User: The target is an AraC family transcriptional regulator from Pseudomonadota.

Target sequence: MVTVVPEVFPCEQDRTQFQHFAELPGIELYQAHISRYAFEPHIHEAFGIGTIESGAQRFRYRGTNYVAPVHSLVMINPDELHTGESACAEGWRYRMIYIDPAEMDRLTGDRNWWFSDALRTDARLAQPFSHALAQMWQAQSALERQGALLDLLEWLRPLA

Starting minibinder: HRFRILDWIAEVDRDRETGSYTVRLFLGDEEWVMVVETPAVLEMLLRDLGMEELIPYLREFFAQ

The two are predicted to dock like this:
Amino acid sequence: MVTVVPEVFPCEQDRTQFQHFAELPGIELYQAHISRYAFEPHIHEAFGIGTIESGAQRFRYRGTNYVAPVHSLVMINPDELHTGESACAEGWRYRMIYIDPAEMDRLTGDRNWWFSDALRTDARLAQPFSHALAQMWQAQSALERQGALLDLLEWLRPLA
Amino acid sequence: HRFRILDWIAEVDRDRETGSYTVRLFLGDEEWVMVVETPAVLEMLLRDLGMEELIPYLREFFAQ
């Protein structure tokens, strides 16, 4: 769970939505539109992987400032300090999945899963990933949701 | 390709598989990384970040 995401933002235009699933206790989905809020440096005990659907995000990660436009895939490893804020005046809209390391191991069989790149900008990668997150978000059965998750993880495997 | 722009150092690499540009900008101890599909997207990001003084020099680079 992302512990630093406010339930209510100071700016009325800033909002987030999240989902948890009983059959996937180590998984959390988020989608949000943030224009004013800037996340202070924080860590998650989970992998955080996301796509930028509109605008652009700036974030500091491992000592580097990254700027992620539309068609970006952002990849944050567990327990690594990072920030997040808009890189443009209209804000940014995004989807994220957080995956506990134990759940990643269980689902993929790889206990050494680790993203070496924090940012890739490639529509051929970002769009299927965003599609899989949307399918998980709107899935009407546990089986459908698990299938979309497994597809998502196979799209990510070459990056790990 | 590595070159100087004012007080900045810029490195621009193109991924031949995706066509994207990785633009690294260094100023003092700070590093910025932008991965963009086109130079036009880069210019939009630079304006939003208050780095528009870099745009004319990067345009010259991309025009070569």

Model: All structures here, and every verdict on whether an edit helps binding, are computed rather than measured.

User: What does T18S+L27R do to the binder?

Model: Computed binding holds about level, so the starting design remains the template. Loop residue 18 touches target D122 as either threonine or serine, and strand residue 27 makes no lasting contact either way. Binder E30 loses its bonds to target R60 and N65 at no evident net cost.

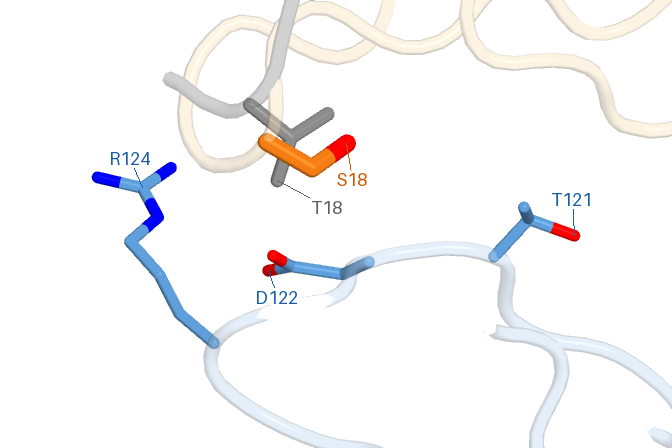
T18S near target T121, D122 and R124, with the old side chain gray, the new one orange and target residues blue. Here and below, any dashes link polar atoms that lie close in one sampled model; the text follows the consensus of the predictions, so the two can differ.

User: And V35S+V41W?

Model: Computed binding goes down sharply, and no reliable complex emerges. Binder strand residue V35 lay against target L119 and T121, and helix residue V41 against target P69. Serine may offer too little nonpolar surface and tryptophan too much bulk, but this mutant cannot separate them.

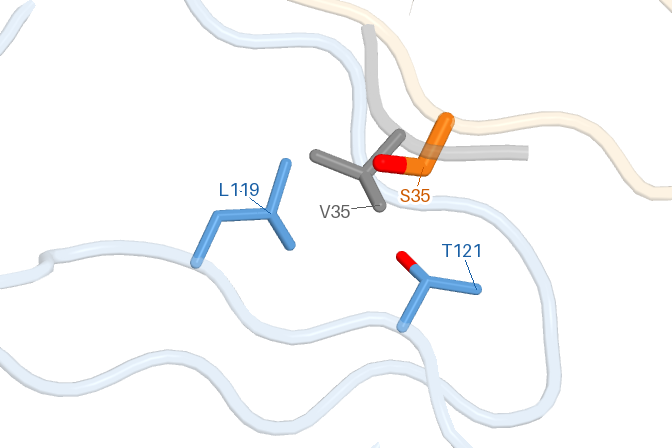
V35S with target L119 and T121.

User: What about S20K?

Model: Computed binding goes far down, leaving the placement uncertain. The binder's strand serine hydrogen-bonded to the backbone of target T121, a close approach that probably cannot accommodate a long lysine.

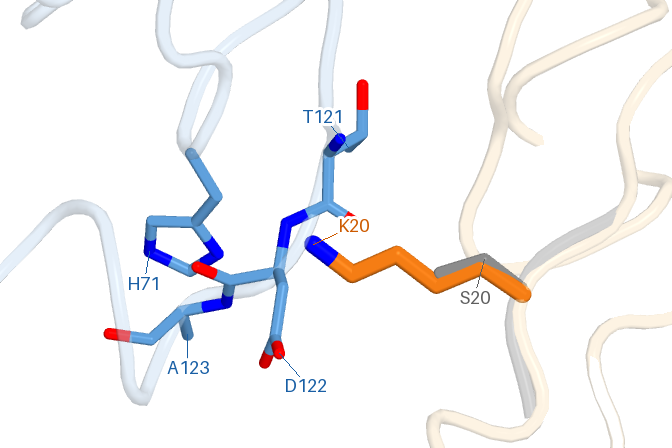
S20K laid onto the earlier pose, near target H71 and T121.

User: How does V35M+E37M+D48L fare?

Model: Computed binding goes down heavily, without a dependable pose. Besides altering V35, the mutant replaces binder loop residue E37, which hydrogen-bonded to target H71, and helix residue D48, which touched target C88. Methionine is a poor substitute for that polar bond, though any of the edits could contribute.

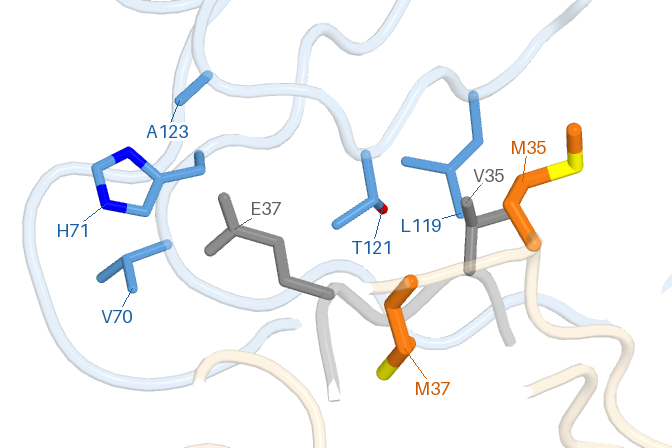
V35M and E37M near target H71, L119 and T121.

User: And W8Y+D48Y?

Model: Computed binding goes down a long way. Binder Y48 reaches target A87 as well as C88, while binder W32 loses target V67. Strand residue 8 has no steady target contact in either form, so these contacts leave the size of the drop unexplained.

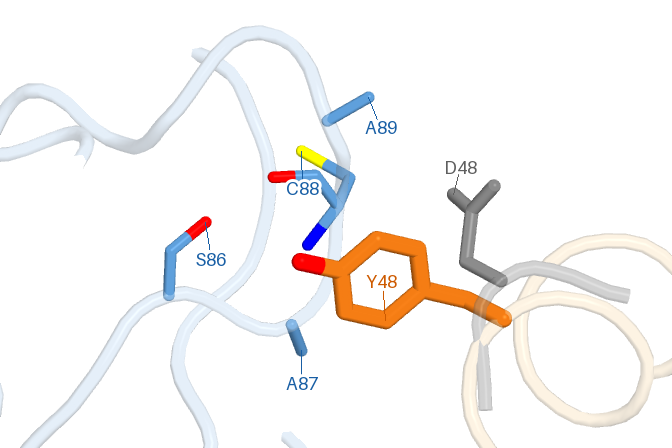
D48Y by target A87 and C88.

User: What happens with V33I+E37W+L49I?

Model: Computed binding goes down. Binder I33 keeps valine's strand pairing with target N65 and V67, while helix residue 49 shifts from target V67 to R58. Binder W37 spreads over target P69, H71 and T121, exchanging its H71 hydrogen bond for one to the V70 backbone. Binder S20 and E30 also lose their bonds, so the extra packing may not repay the lost polar contacts.

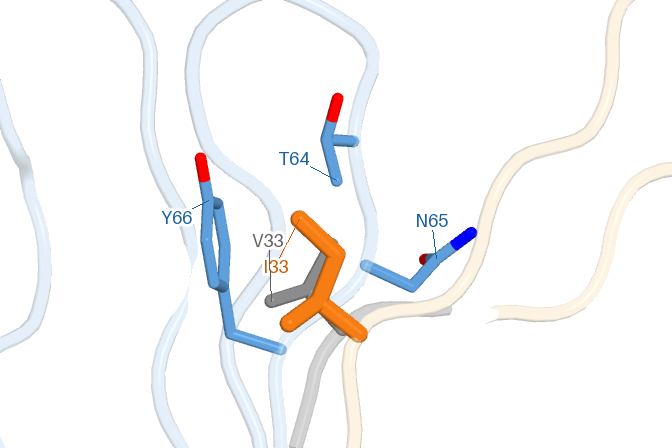
V33I beside target T64, N65 and Y66.

User: What about T18S+L27R+D48Y?

Model: Computed binding goes up, making this the template. Where aspartate touched only target C88, binder Y48 covers target A56, A87 and C88. Since T18S+L27R was neutral, D48Y makes the difference here, plausibly by laying its ring across small side chains. That suggests W8Y caused the earlier drop, although the backgrounds differ.

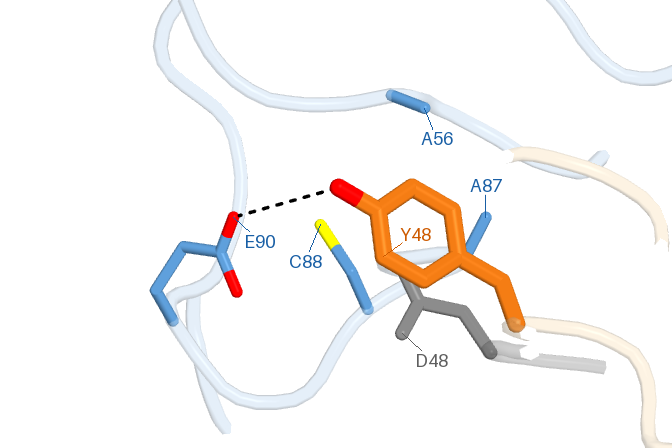
D48Y with target A56, A87 and C88.

User: And W32Y+Y48E+Y57F?

Model: Computed binding goes down steeply. Binder strand residue 32 trades target V67 for R58. Binder E48 gains a hydrogen bond to the target A89 backbone, but gives up A56 and A87 and approaches the similarly charged target E90. Binder helix residue 57 stays out of steady contact. Lost packing and repulsion could both matter.

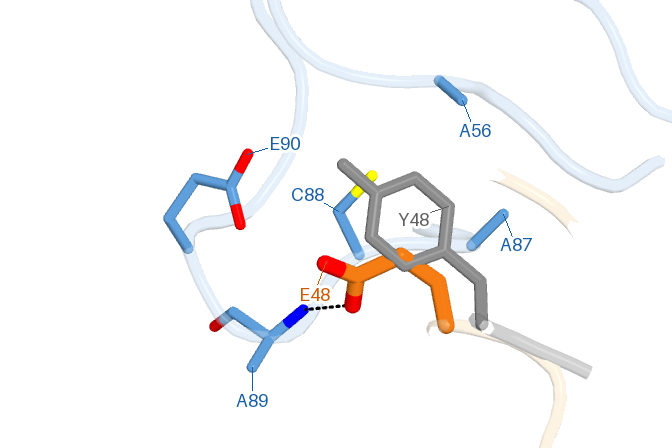
Y48E near target A56, A87, C88, A89 and E90.

User: What does E37D do?

Model: Computed binding goes down drastically, and the binder finds no convincing position. Aspartate keeps the charge but is one carbon shorter, suggesting that glutamate's reach to target H71 matters.

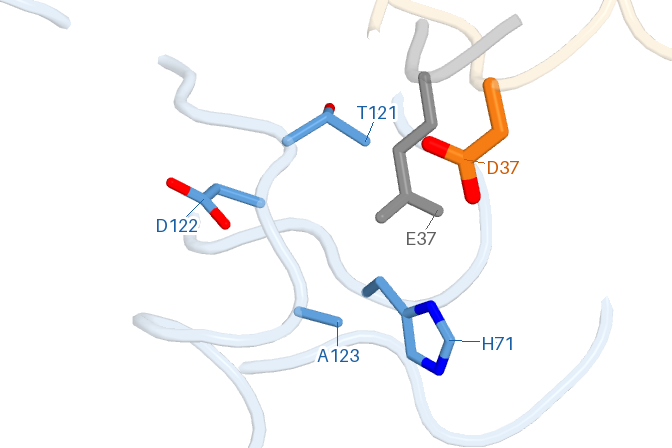
E37D near target H71 and T121.

User: And V41W alone?

Model: Computed binding goes far down. The tryptophan touches target A56 instead of P69, while binder S18 and S20 lose target D122 and T121. Despite a new salt bridge from binder E17 to target R124, the bulky ring seems to shift the binder unfavorably.

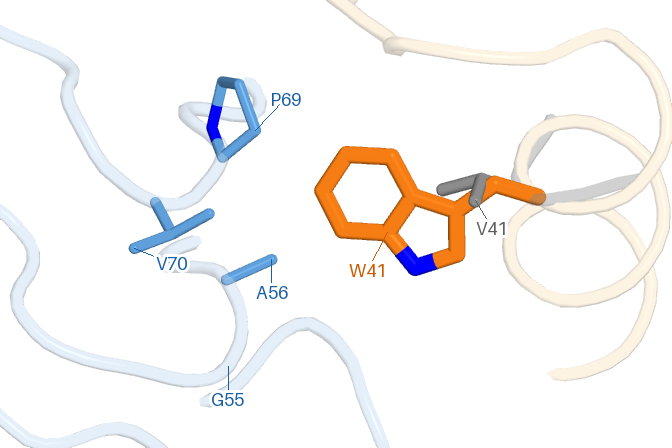
V41W near target A56 and P69, with the old binder laid onto the new pose.

User: How about E31F+L49F?

Model: Computed binding goes down greatly, with no trustworthy arrangement. Binder strand residue E31 hydrogen-bonded to target T64 and paired with N65, while binder L49 rested on target R58 and V67. Either new ring might crowd the paired strands.

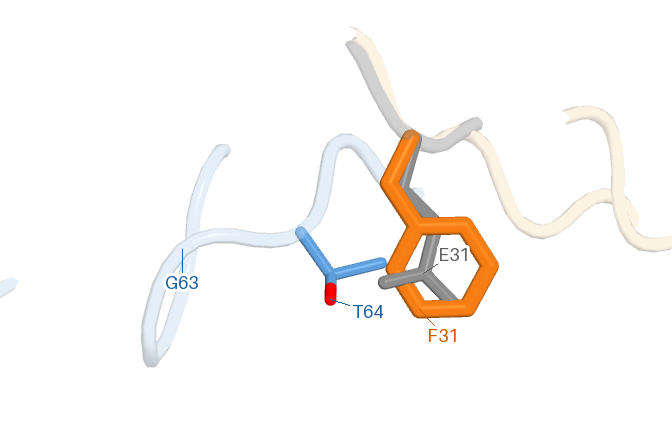
E31F beside target G63 and T64.

User: And E37V+L49F?

Model: Computed binding goes down severely. Binder V37 loses target H71, and binder F49 keeps target R58 but swaps V67 for A87. Binder S18 and S20 also lose their contacts. Losing glutamate may suffice to explain this, so the role of L49F is unclear.

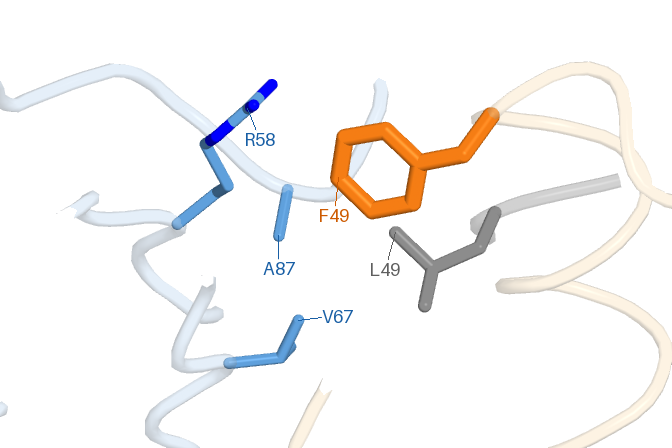
L49F with target R58, V67 and A87.

User: What about V35I?

Model: Computed binding goes up, and the template takes on this edit. Isoleucine retains the packing against target L119 and T121 and the backbone hydrogen bond to T121. The partners are unchanged, but its extra carbon may fill the space better while keeping a branched shape suited to strands.

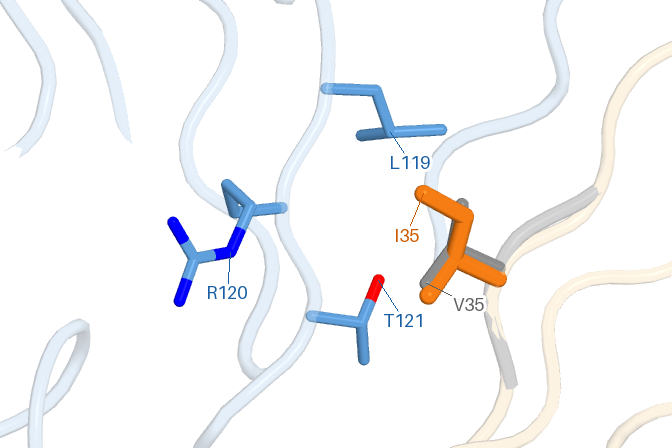
V35I with target L119, R120 and T121.

User: And E31K?

Model: Computed binding is essentially unchanged, and the template stays. Lysine loses the side-chain hydrogen bond to target T64 but still leans on it and keeps the backbone bonds to N65. Those appear to matter more than charge.

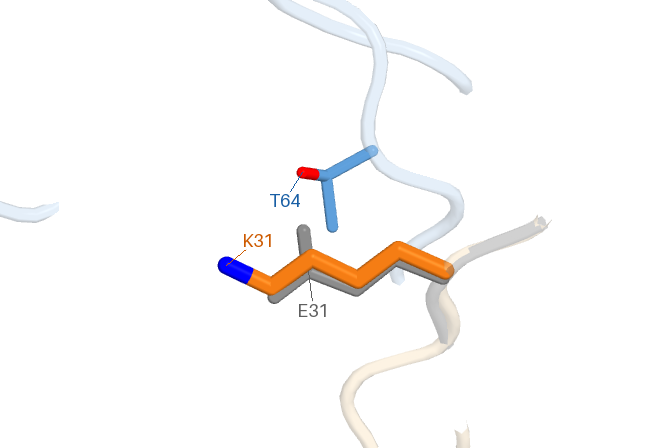
E31K beside target T64.

User: What does E37S do?

Model: Computed binding goes down sharply, and no clear pose remains. Serine can form hydrogen bonds but is probably too short to hold target H71 as glutamate does.

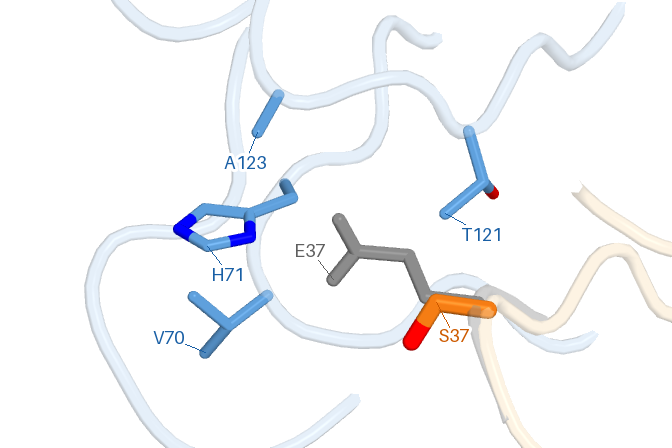
E37S laid onto the earlier pose, near target V70 and H71.

User: And E30L?

Model: Computed binding goes a long way down. Binder strand residue E30 has no steady target contact in this template, and leucine only grazes target N65, so the contacts do not explain the loss.

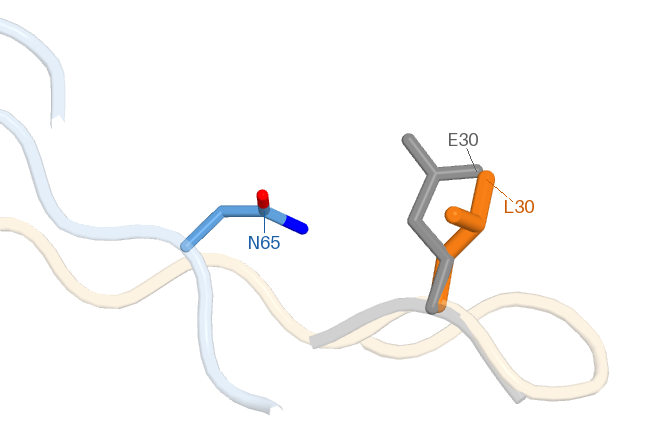
E30L near target N65.

User: How does S20K+E31M+E37Y fare?

Model: Computed binding goes down heavily, with the docking unresolved. The edits remove the side chains that hydrogen-bonded to target T121, T64 and H71. S20K was already damaging alone, so this says little about the others.

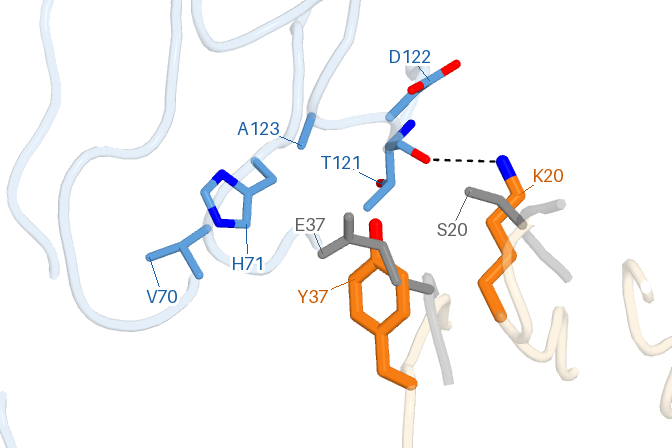
E37Y and S20K near target H71 and T121.

User: What about E31K+L54F?

Model: Computed binding goes up, and both edits enter the template. Binder K31 behaves as before, and since it was neutral alone, the gain points to L54F or the pairing. Binder helix residue 54 has no steady target contact, so it may act by repacking the binder. Binder Y48 gains target A89, while binder L45 and L49 lose target P69 and V67, respectively.

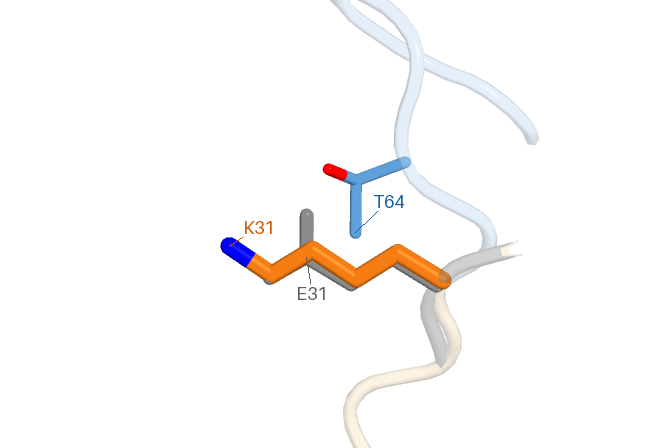
E31K next to target T64.

User: And W32L+Y48K?

Model: Computed binding goes down steeply. Binder L32 keeps target N65 but loses R58 and V67. Binder K48 forms a salt bridge with target E90 but lets go of A87 and A89. The charge pair apparently cannot make up for removing both aromatic side chains.

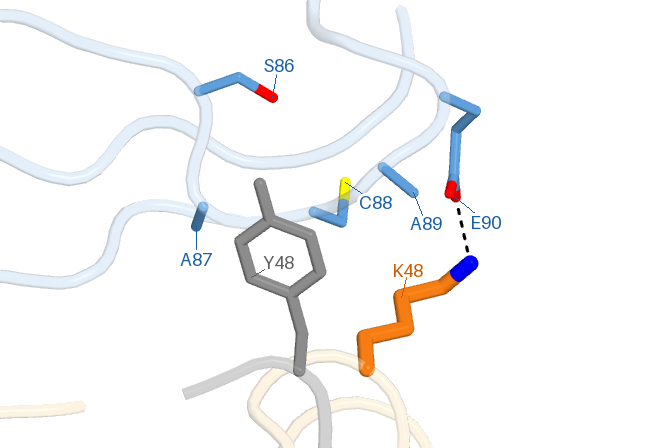
Y48K near target A87, C88, A89 and E90.

User: Which design is best overall?

Model: The template carrying T18S+L27R+E31K+V35I+D48Y+L54F, whose computed binding is far above the start's, with a confidently modelled interface.

Final sequence: HRFRILDWIAEVDRDRESGSYTVRLFRGDEKWVMIVETPAVLEMLLRYLGMEEFIPYLREFFAQ

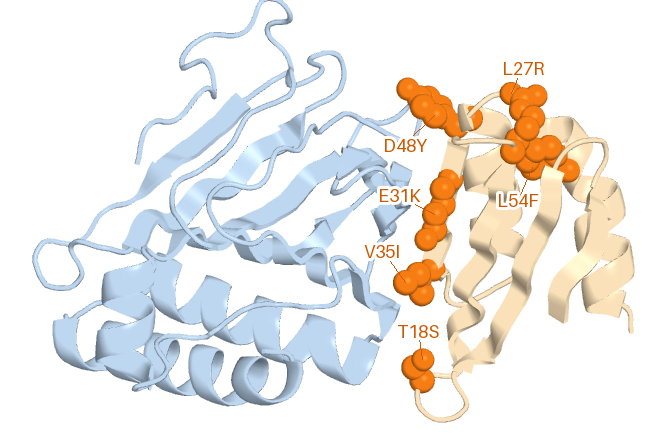
The final complex, target pale blue and binder pale orange, with side chains that differ from the start as orange spheres.

User: What does this target want from a binder?

Model: The predictions favor a binder strand whose residues 31 and 33 pair with target N65 and V67, with either charge tolerated at 31. Along it, they favor isoleucine at 35 against target L119 and T121, and probably tryptophan at 32 over target R58 and V67. The binder's polar anchors appear to be a small serine at 20 for the target T121 backbone and a full-length glutamate at 37 for target H71. On the binder's helices, they favor compact valine at 41 against target P69, tyrosine at 48 across target A87 to A89 and, alongside K31, phenylalanine at 54.

They argue against shortening binder E37, adding bulk at 20 or 41, and putting leucine at 30. Replacing Y48 with a charged residue or changing L49 also looks unfavorable, though those edits appear only in combinations.